Designing a minibinder against the BFN domain of bifunctional nuclease 2

The chemical problem at this site was to satisfy exposed strand backbone, a greasy, methionine-rich helix and scattered charges, all with one small protein. The target was the BFN domain of Arabidopsis thaliana bifunctional nuclease 2, and the binder had 69 residues.

Target sequence: CVHNNPQGGNLPNYAPHSAIVLKMEDGTGLLLPIIVLEMPSVLLMAAMTNVQIARPTMYQVVKDMVDKMGYEVRLVRVTTRVHEAYFAELYLSKVGDKSDCVSFDLRPSDAINIAVRCKVPIQVNKYLAYSDGMRV

Starting binder: QPLLARFRPAREDEDGYYSVEVYLFKAEDEEEARELLKIIASDDDDDDDEIFEKMKELYKEEVKAYFSQ

The predicted pose of the binder on its target:
């Protein structure tokens, strides 16, 4: 099989690639590895290590736009897998009115980049964790 | 040389969802990836903070190199 999905689920072969691993905080020890493309991976590394990038990333632009519109990033969720692709949602709410909320579909790598930069919770759908999660 | 970074966001409990910790690794082959997954699986206490801070410094150098000419 020659097709690889960098956002795919349980891929036992991770050679020479970067992966996001989501570790469930439920006590089960389940891990959800997600292979990611190079640029989102490098940008996530920059966010996690506080390395300044000279020009604003699109992730920073999104955060700035949300802030200027009077909203805030609330959390992100990795929700499902369709074929070889994982799906995520970015949740925003209005500052001072949590009932005024919207969500956007994103790749997990992009959603997690935003979440780390905004320092907000990251969640995984429980059925996805059970179906695709692994123990080492 | 394997690279591993960790991010622990604020926890928010909600029905139907797990909160997660996030790791990012770069591996050169399958065996290295498996070893990194074992490290992630066993990461559960404060004693590991020094190791992740050292790895964070290695990641910083790789990121800087990526964006340099």
């Amino acid at each position: 099989c020659v097709h690889n999905n960098p956002q795919g689920g349980n891929l036992p072969n991770y050679a020479p690639h970067s992966a996001i691993v989501l570790k469930m905080e439920d006590g089960t020890g389940l891990l959800l590895p997600i292979i990611v493309l190079e640029m989102p991976s490098v940008l996530l590394m920059a966010a996690m290590t506080n390395v300044q990038i000279a020009r604003p990333t699109m992730y920073q632009v999104v955060k700035d736009m949300v802030d200027k519109m009077g909203y805030e990033v609330r959390l992100v969720r990795v929700t499902t897998r369709v074929h070889e692709a994982y799906f995520a949602e970015l949740y925003l709410s209005k500052v001072g009115d949590k009932s005024d909320c919207v969500s956007f579909d994103l790749r997990p790598s992009d959603a997690i980049n935003i979440a780390v930069r905004c320092k907000v919770p990251i969640q995984v759908n429980k059925y996805l964790a059970y179906s695709d999660g692994m123990r080492v | 040389q394997p690279l591993l970074a960790r991010f622990r966001p604020a926890r928010e409990d909600e029905d139907g969802y797990y909160s997660v910790e996030v790791y990012l690794f770069k591996a050169e082959d399958e065996e290295e990836a498996r070893e990194l997954l074992k490290i992630i699986a066993s990461d559960d206490d404060d004693d590991d903070d020094e190791i992740f801070e050292k790895m964070k410094e290695l990641y910083k150098e790789e990121v800087k190199a990526y964006f340099s000419q």

Structures and binding outcomes alike were computed, so they are plausible estimates rather than measurements. Each candidate was made from, and compared with, the best design so far, called the template.

1. The first mutation was E21T. In the binder's second strand, E21 paired its backbone with target K23 and lay against target E25. When E21T entered the template, predicted binding improved. Threonine kept the pairing and hydrogen-bonded to E25, and relief of charge repulsion probably explained the gain. This candidate became the template.

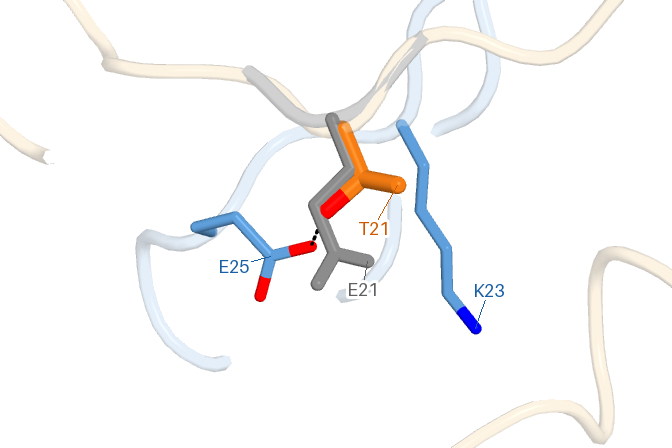
E21T beside target K23 and E25, with the old side chain gray, the new one orange and target residues blue. Each close-up shows one of several predicted models, with close polar atoms joined by dashes; some don't hold up in repeat predictions, and the text doesn't count them.

2. Next came E12L, V20T and K26R. Binder E12 formed a salt bridge with target R74, V20 nestled among target L22, M24, I122 and V124, and K26 grazed target S18. Relative to the template, this candidate was predicted to bind about the same. L12 lost the bridge, T20 hydrogen-bonded to the I122 backbone, and R26 leaned on S18. None was kept.

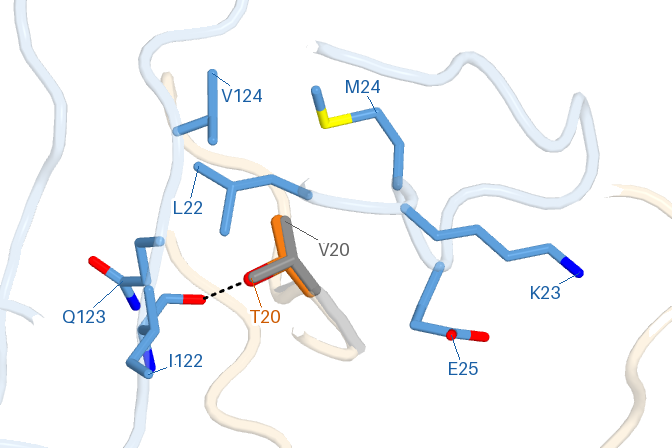
V20T among target L22, M24, I122 and V124.

3. E14D, S19A and T21R changed a salt bridge partner of target R77 and two residues hydrogen-bonded to target E25. The affinity prediction came back essentially flat, and the template stayed. D14 retained the bridge, and A19 the backbone bond. R21 lay against E25 but also near the positive target K23, perhaps offsetting attraction with repulsion.

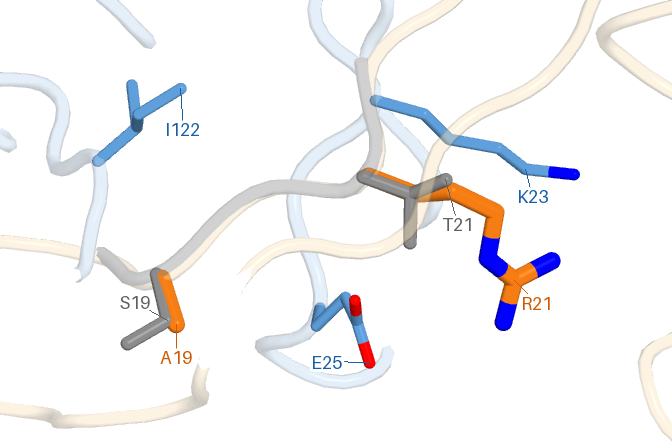
T21R and S19A near target K23, E25 and I122.

4. I40F altered a residue of the binder's first helix that rested on target V21 and L31. With I40F, the modelled binder appeared to hold the target far less tightly, and the mutation was dropped. Phenylalanine kept V21 but lost L31, suggesting that a flat ring fitted poorly where a branched chain had sat.

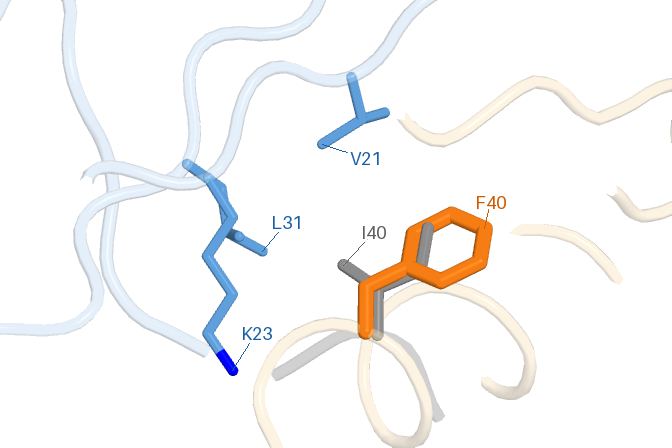
I40F beside target V21, K23 and L31.

5. E12L alone replaced the loop glutamate that bridged to target R74. With it installed, the candidate was expected to be a roughly equivalent binder, and was not kept. Leucine still touched target P121 and bonded through its backbone to target Q123, so the bridge seemed dispensable.

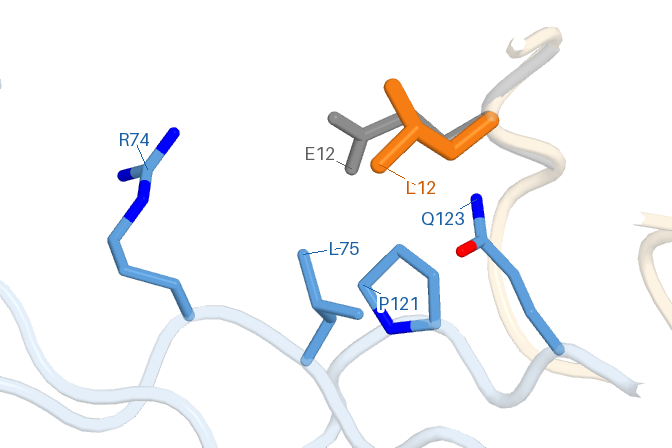
E12L near target R74, P121 and Q123.

6. A5L, A10P and Y18P came together. Binder A5, in the first strand, touched target M48; in the following loop, A10 grazed target P121 and Y18 hydrogen-bonded to target D26 and Y130. Assessed for binding, this candidate was predicted to be stronger and became the template. L5 spanned target M45, M48 and T49, while P10 met target K119, V120 and P121. P18 lost the tyrosine's side-chain bonds but kept its backbone bond to target V124. Added hydrophobic burial or a stiffer loop may have helped, though no single mutation could be credited.

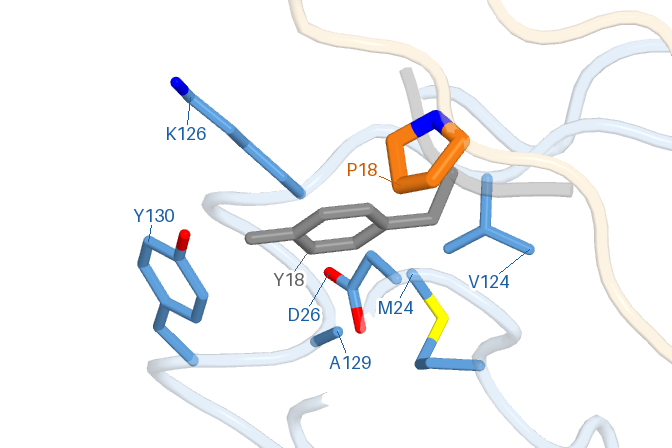
Y18P among target M24, D26, V124, K126 and Y130.

7. E12Q, F25I and V63W changed the partner of target R74, a strand residue on target V21, and a second-helix residue on target M45, A46 and V51. When they were introduced, predicted binding held steady, and the template stayed. Q12 lost the bridge, I25 added target A19, and W63 shifted to target V42, V51 and I53. Gains and losses may have cancelled.

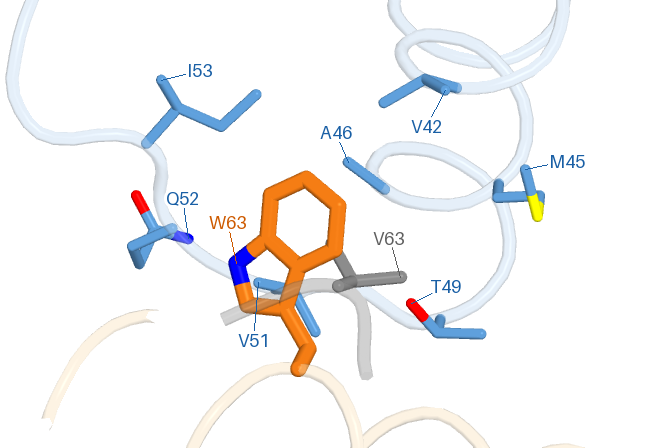
V63W among target V42, M45, A46, V51 and I53.

8. E14I, Y17M and L37F followed. Binder E14 and Y17 both contacted target R77, while L37 only brushed target L31 and its surroundings. Relative to the template, computed binding was about the same, and nothing was kept. I14 lost its salt bridge and M17 lost target V124, while F37 reached widely, including target L11, Y14 and V21. The extra packing may merely have repaid those losses.

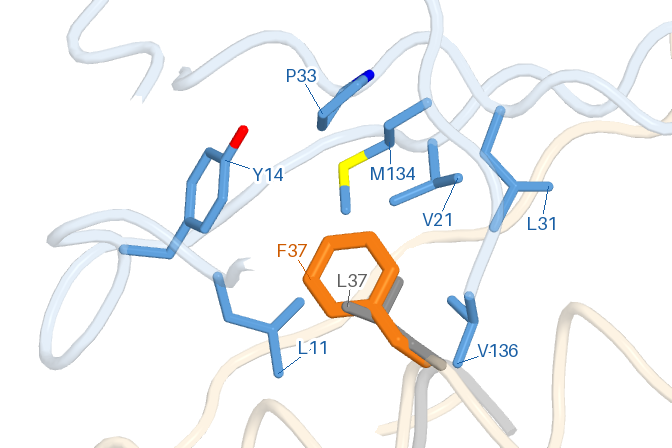
L37F among target L11, Y14, V21, L31, P33 and V136.

9. E28M changed a loop residue that scarcely reached target A15. Predicted affinity registered no real change, so the template stood. Methionine settled against target P16, a contact perhaps too peripheral to matter.

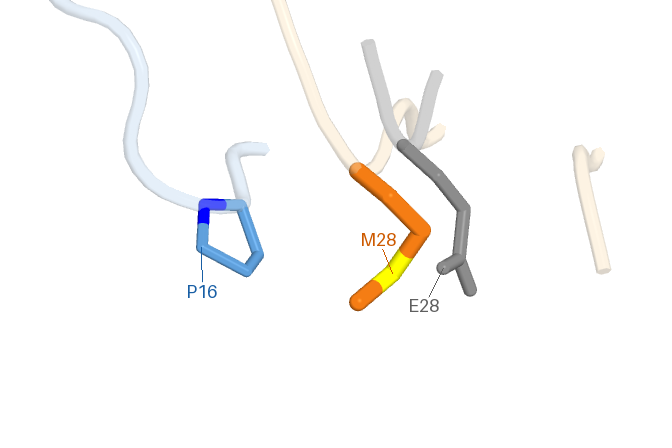
E28M beside target P16.

10. E12N put a shorter, neutral side chain in place of the partner of target R74. With E12N, the modelled binder appeared to hold about as tightly, and the template stayed. The bridge vanished while contacts with target P121 and Q123 survived, again suggesting that the charge contributed little.

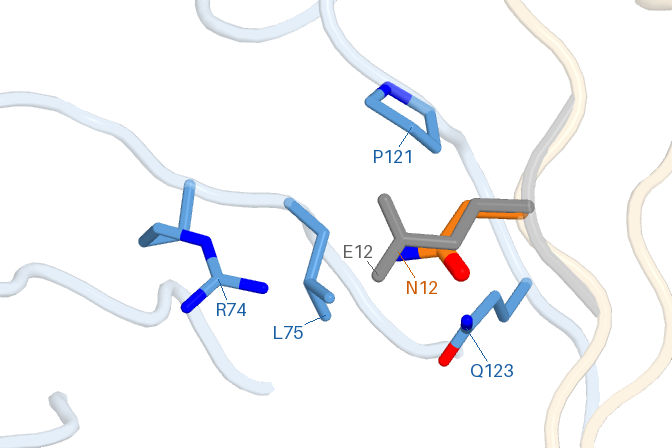
E12N near target R74, P121 and Q123.

11. E12L returned on the newer template, where E12 still bridged to target R74. With leucine installed, the prediction was for an equivalent binder, and it was not kept. Target P121 and Q123 stayed in contact. Water competes for exposed charges, which could explain why losing the bridge cost so little.

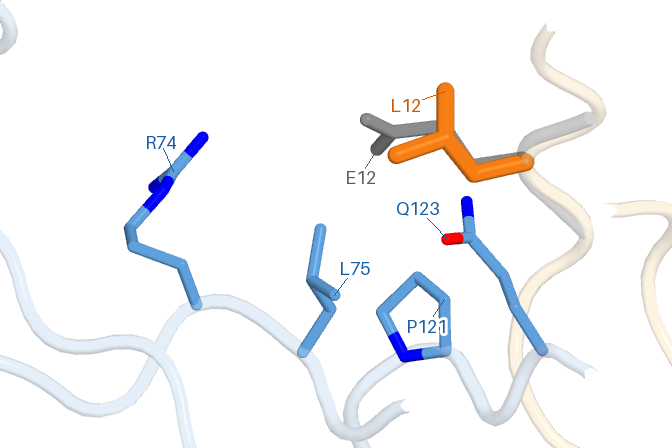
E12L beside target R74, L75, P121 and Q123.

12. L3W enlarged a first-strand residue lying on target M45. Binding was computed to be about as strong as that of the template, which remained. Tryptophan touched only the same methionine, so its bulk apparently found no further use.

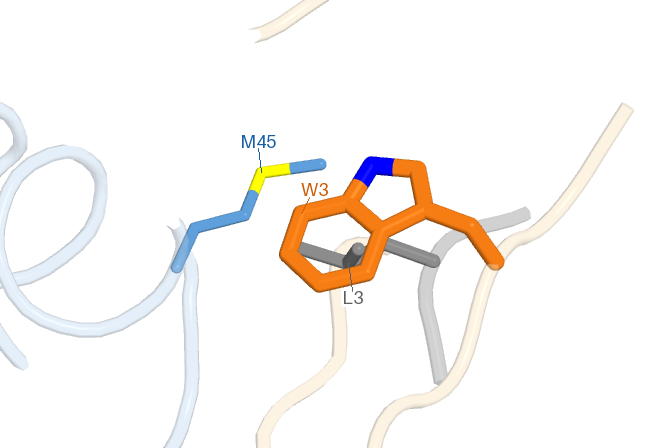
L3W beside target M45.

13. E14D shortened the loop side chain that bridged to target R77. When it was introduced alone, predicted binding held steady, and it was not adopted. Aspartate kept the bridge and hydrogen-bonded to target Q123; either acid seemed to fit.

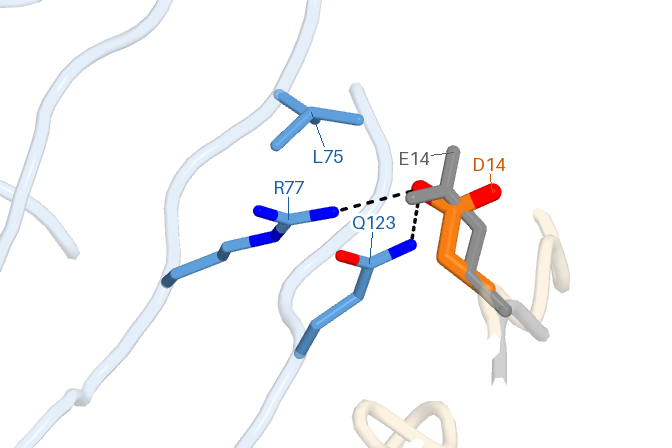
E14D near target L75, R77 and Q123.

14. E12L, P18F and S19P changed the partner of target R74, a proline against target M24, D26 and K126, and a serine paired with target E25. Relative to the template, the candidate was expected to bind similarly, and was set aside. L12 lost the bridge, F18 added target A129 and Y130, and P19 kept the pairing. Preserved backbone bonds may have mattered more than these side chains.

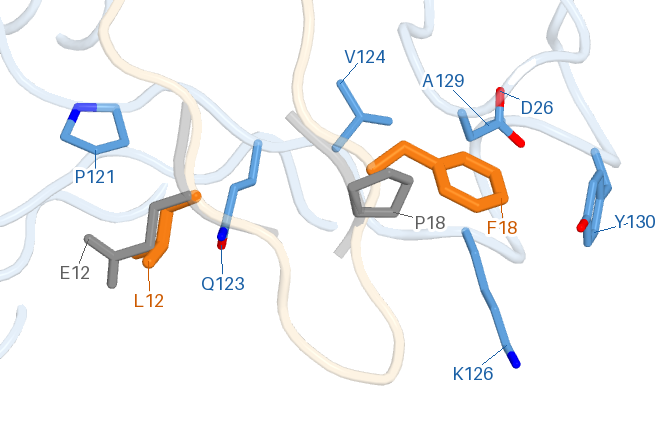
P18F and E12L with target D26, P121, Q123, A129 and Y130.

15. P18F alone replaced that proline against target M24, D26 and K126. The affinity estimate stayed level, and proline remained. The ring again reached target A129 and Y130, but an aromatic residue seemed optional here.

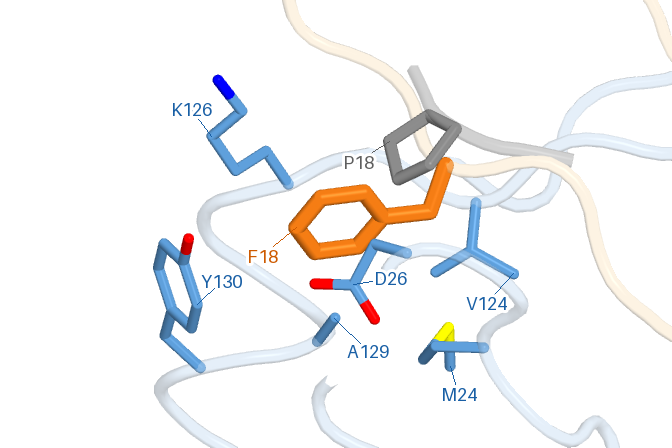
P18F among target M24, D26, K126, A129 and Y130.

16. F25V, D43E and V63Q came next. Binder F25 touched target V21, D43 made a backbone hydrogen bond with target K23, and V63 sat on target M45, A46 and V51. With these mutations, the modelled binder appeared to hold less tightly, and they were dropped. V25 and E43 kept their partners, while Q63 lost A46 and bonded to the backbone of target V42. A polar amide on a greasy patch was a plausible cause, but was never tested alone.

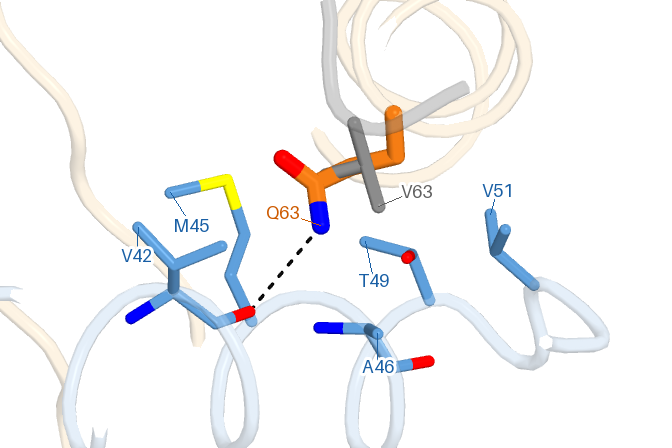
V63Q among target V42, M45, A46 and V51.

17. E12F placed a ring where glutamate bridged to target R74. With it installed, the candidate was predicted to be a comparable binder, leaving the template unchanged. Phenylalanine traded the bridge for contact with target L75, further evidence of a tolerant position.

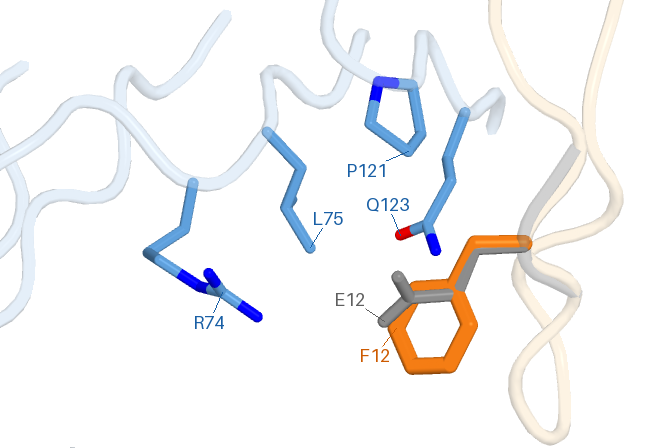
E12F near target R74, L75, P121 and Q123.

18. F25I alone changed the strand residue that paired with target A19 and rested on target V21. Assessed for binding, it was predicted to be slightly stronger and became the template. Isoleucine added packing against A19, and its branched shape generally suits strands. Phenylalanine had also reached A19 in several neutral candidates, so contacts alone did not explain the gain.

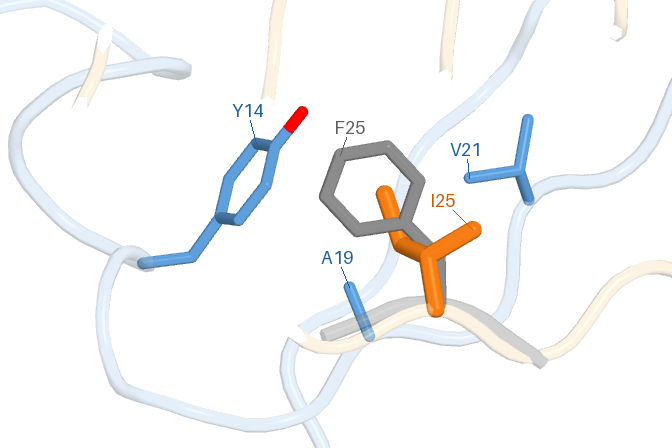
F25I beside target Y14, A19 and V21.

19. K56Q neutralized a second-helix lysine resting on target T49. When it was introduced, predicted binding held steady, and the template stayed. Glutamine kept T49 and bonded to the backbone of target M48, perhaps offset by binder Y59 losing target M45.

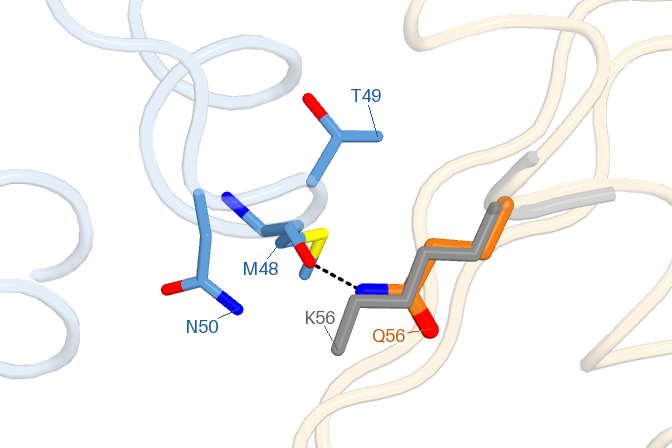
K56Q near target M48, T49 and N50.

The best design was candidate 18, carrying A5L, A10P, Y18P, E21T and F25I. It was predicted to bind far better than the start, with a confidently modelled interface.

Final binder: QPLLLRFRPPREDEDGYPSVTVYLIKAEDEEEARELLKIIASDDDDDDDEIFEKMKELYKEEVKAYFSQ

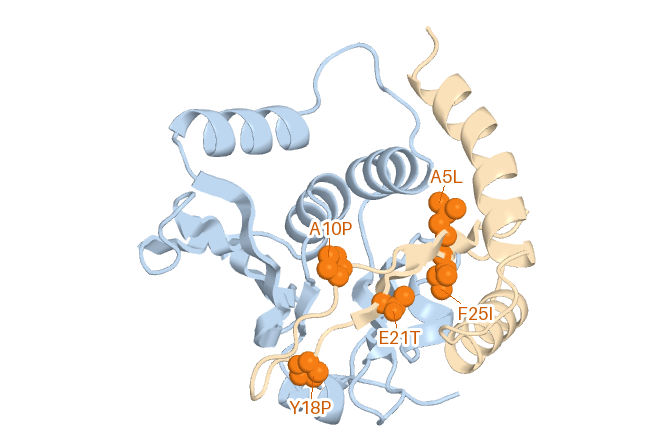
The final complex, with the target pale blue, the binder pale orange and side chains that differ from the start as orange spheres.

Overall, the predictions favored a binder whose residues 16 to 25 laid backbone hydrogen bonds along the target, with no negative charge at position 21 beside target E25 and, by a small margin, isoleucine at 25. The favored design covered the target's greasy helix with binder L5, F7, L24, V63 and F67 and had loop prolines at 10 and 18, although those prolines and L5 were supported only as a group. Binder position 12 accepted varied chemistry, and larger rings at 3 and 18 brought no predicted benefit. The predictions argued most clearly for keeping isoleucine over phenylalanine at binder position 40, against target V21 and L31, and more tentatively for avoiding a polar side chain at binder position 63.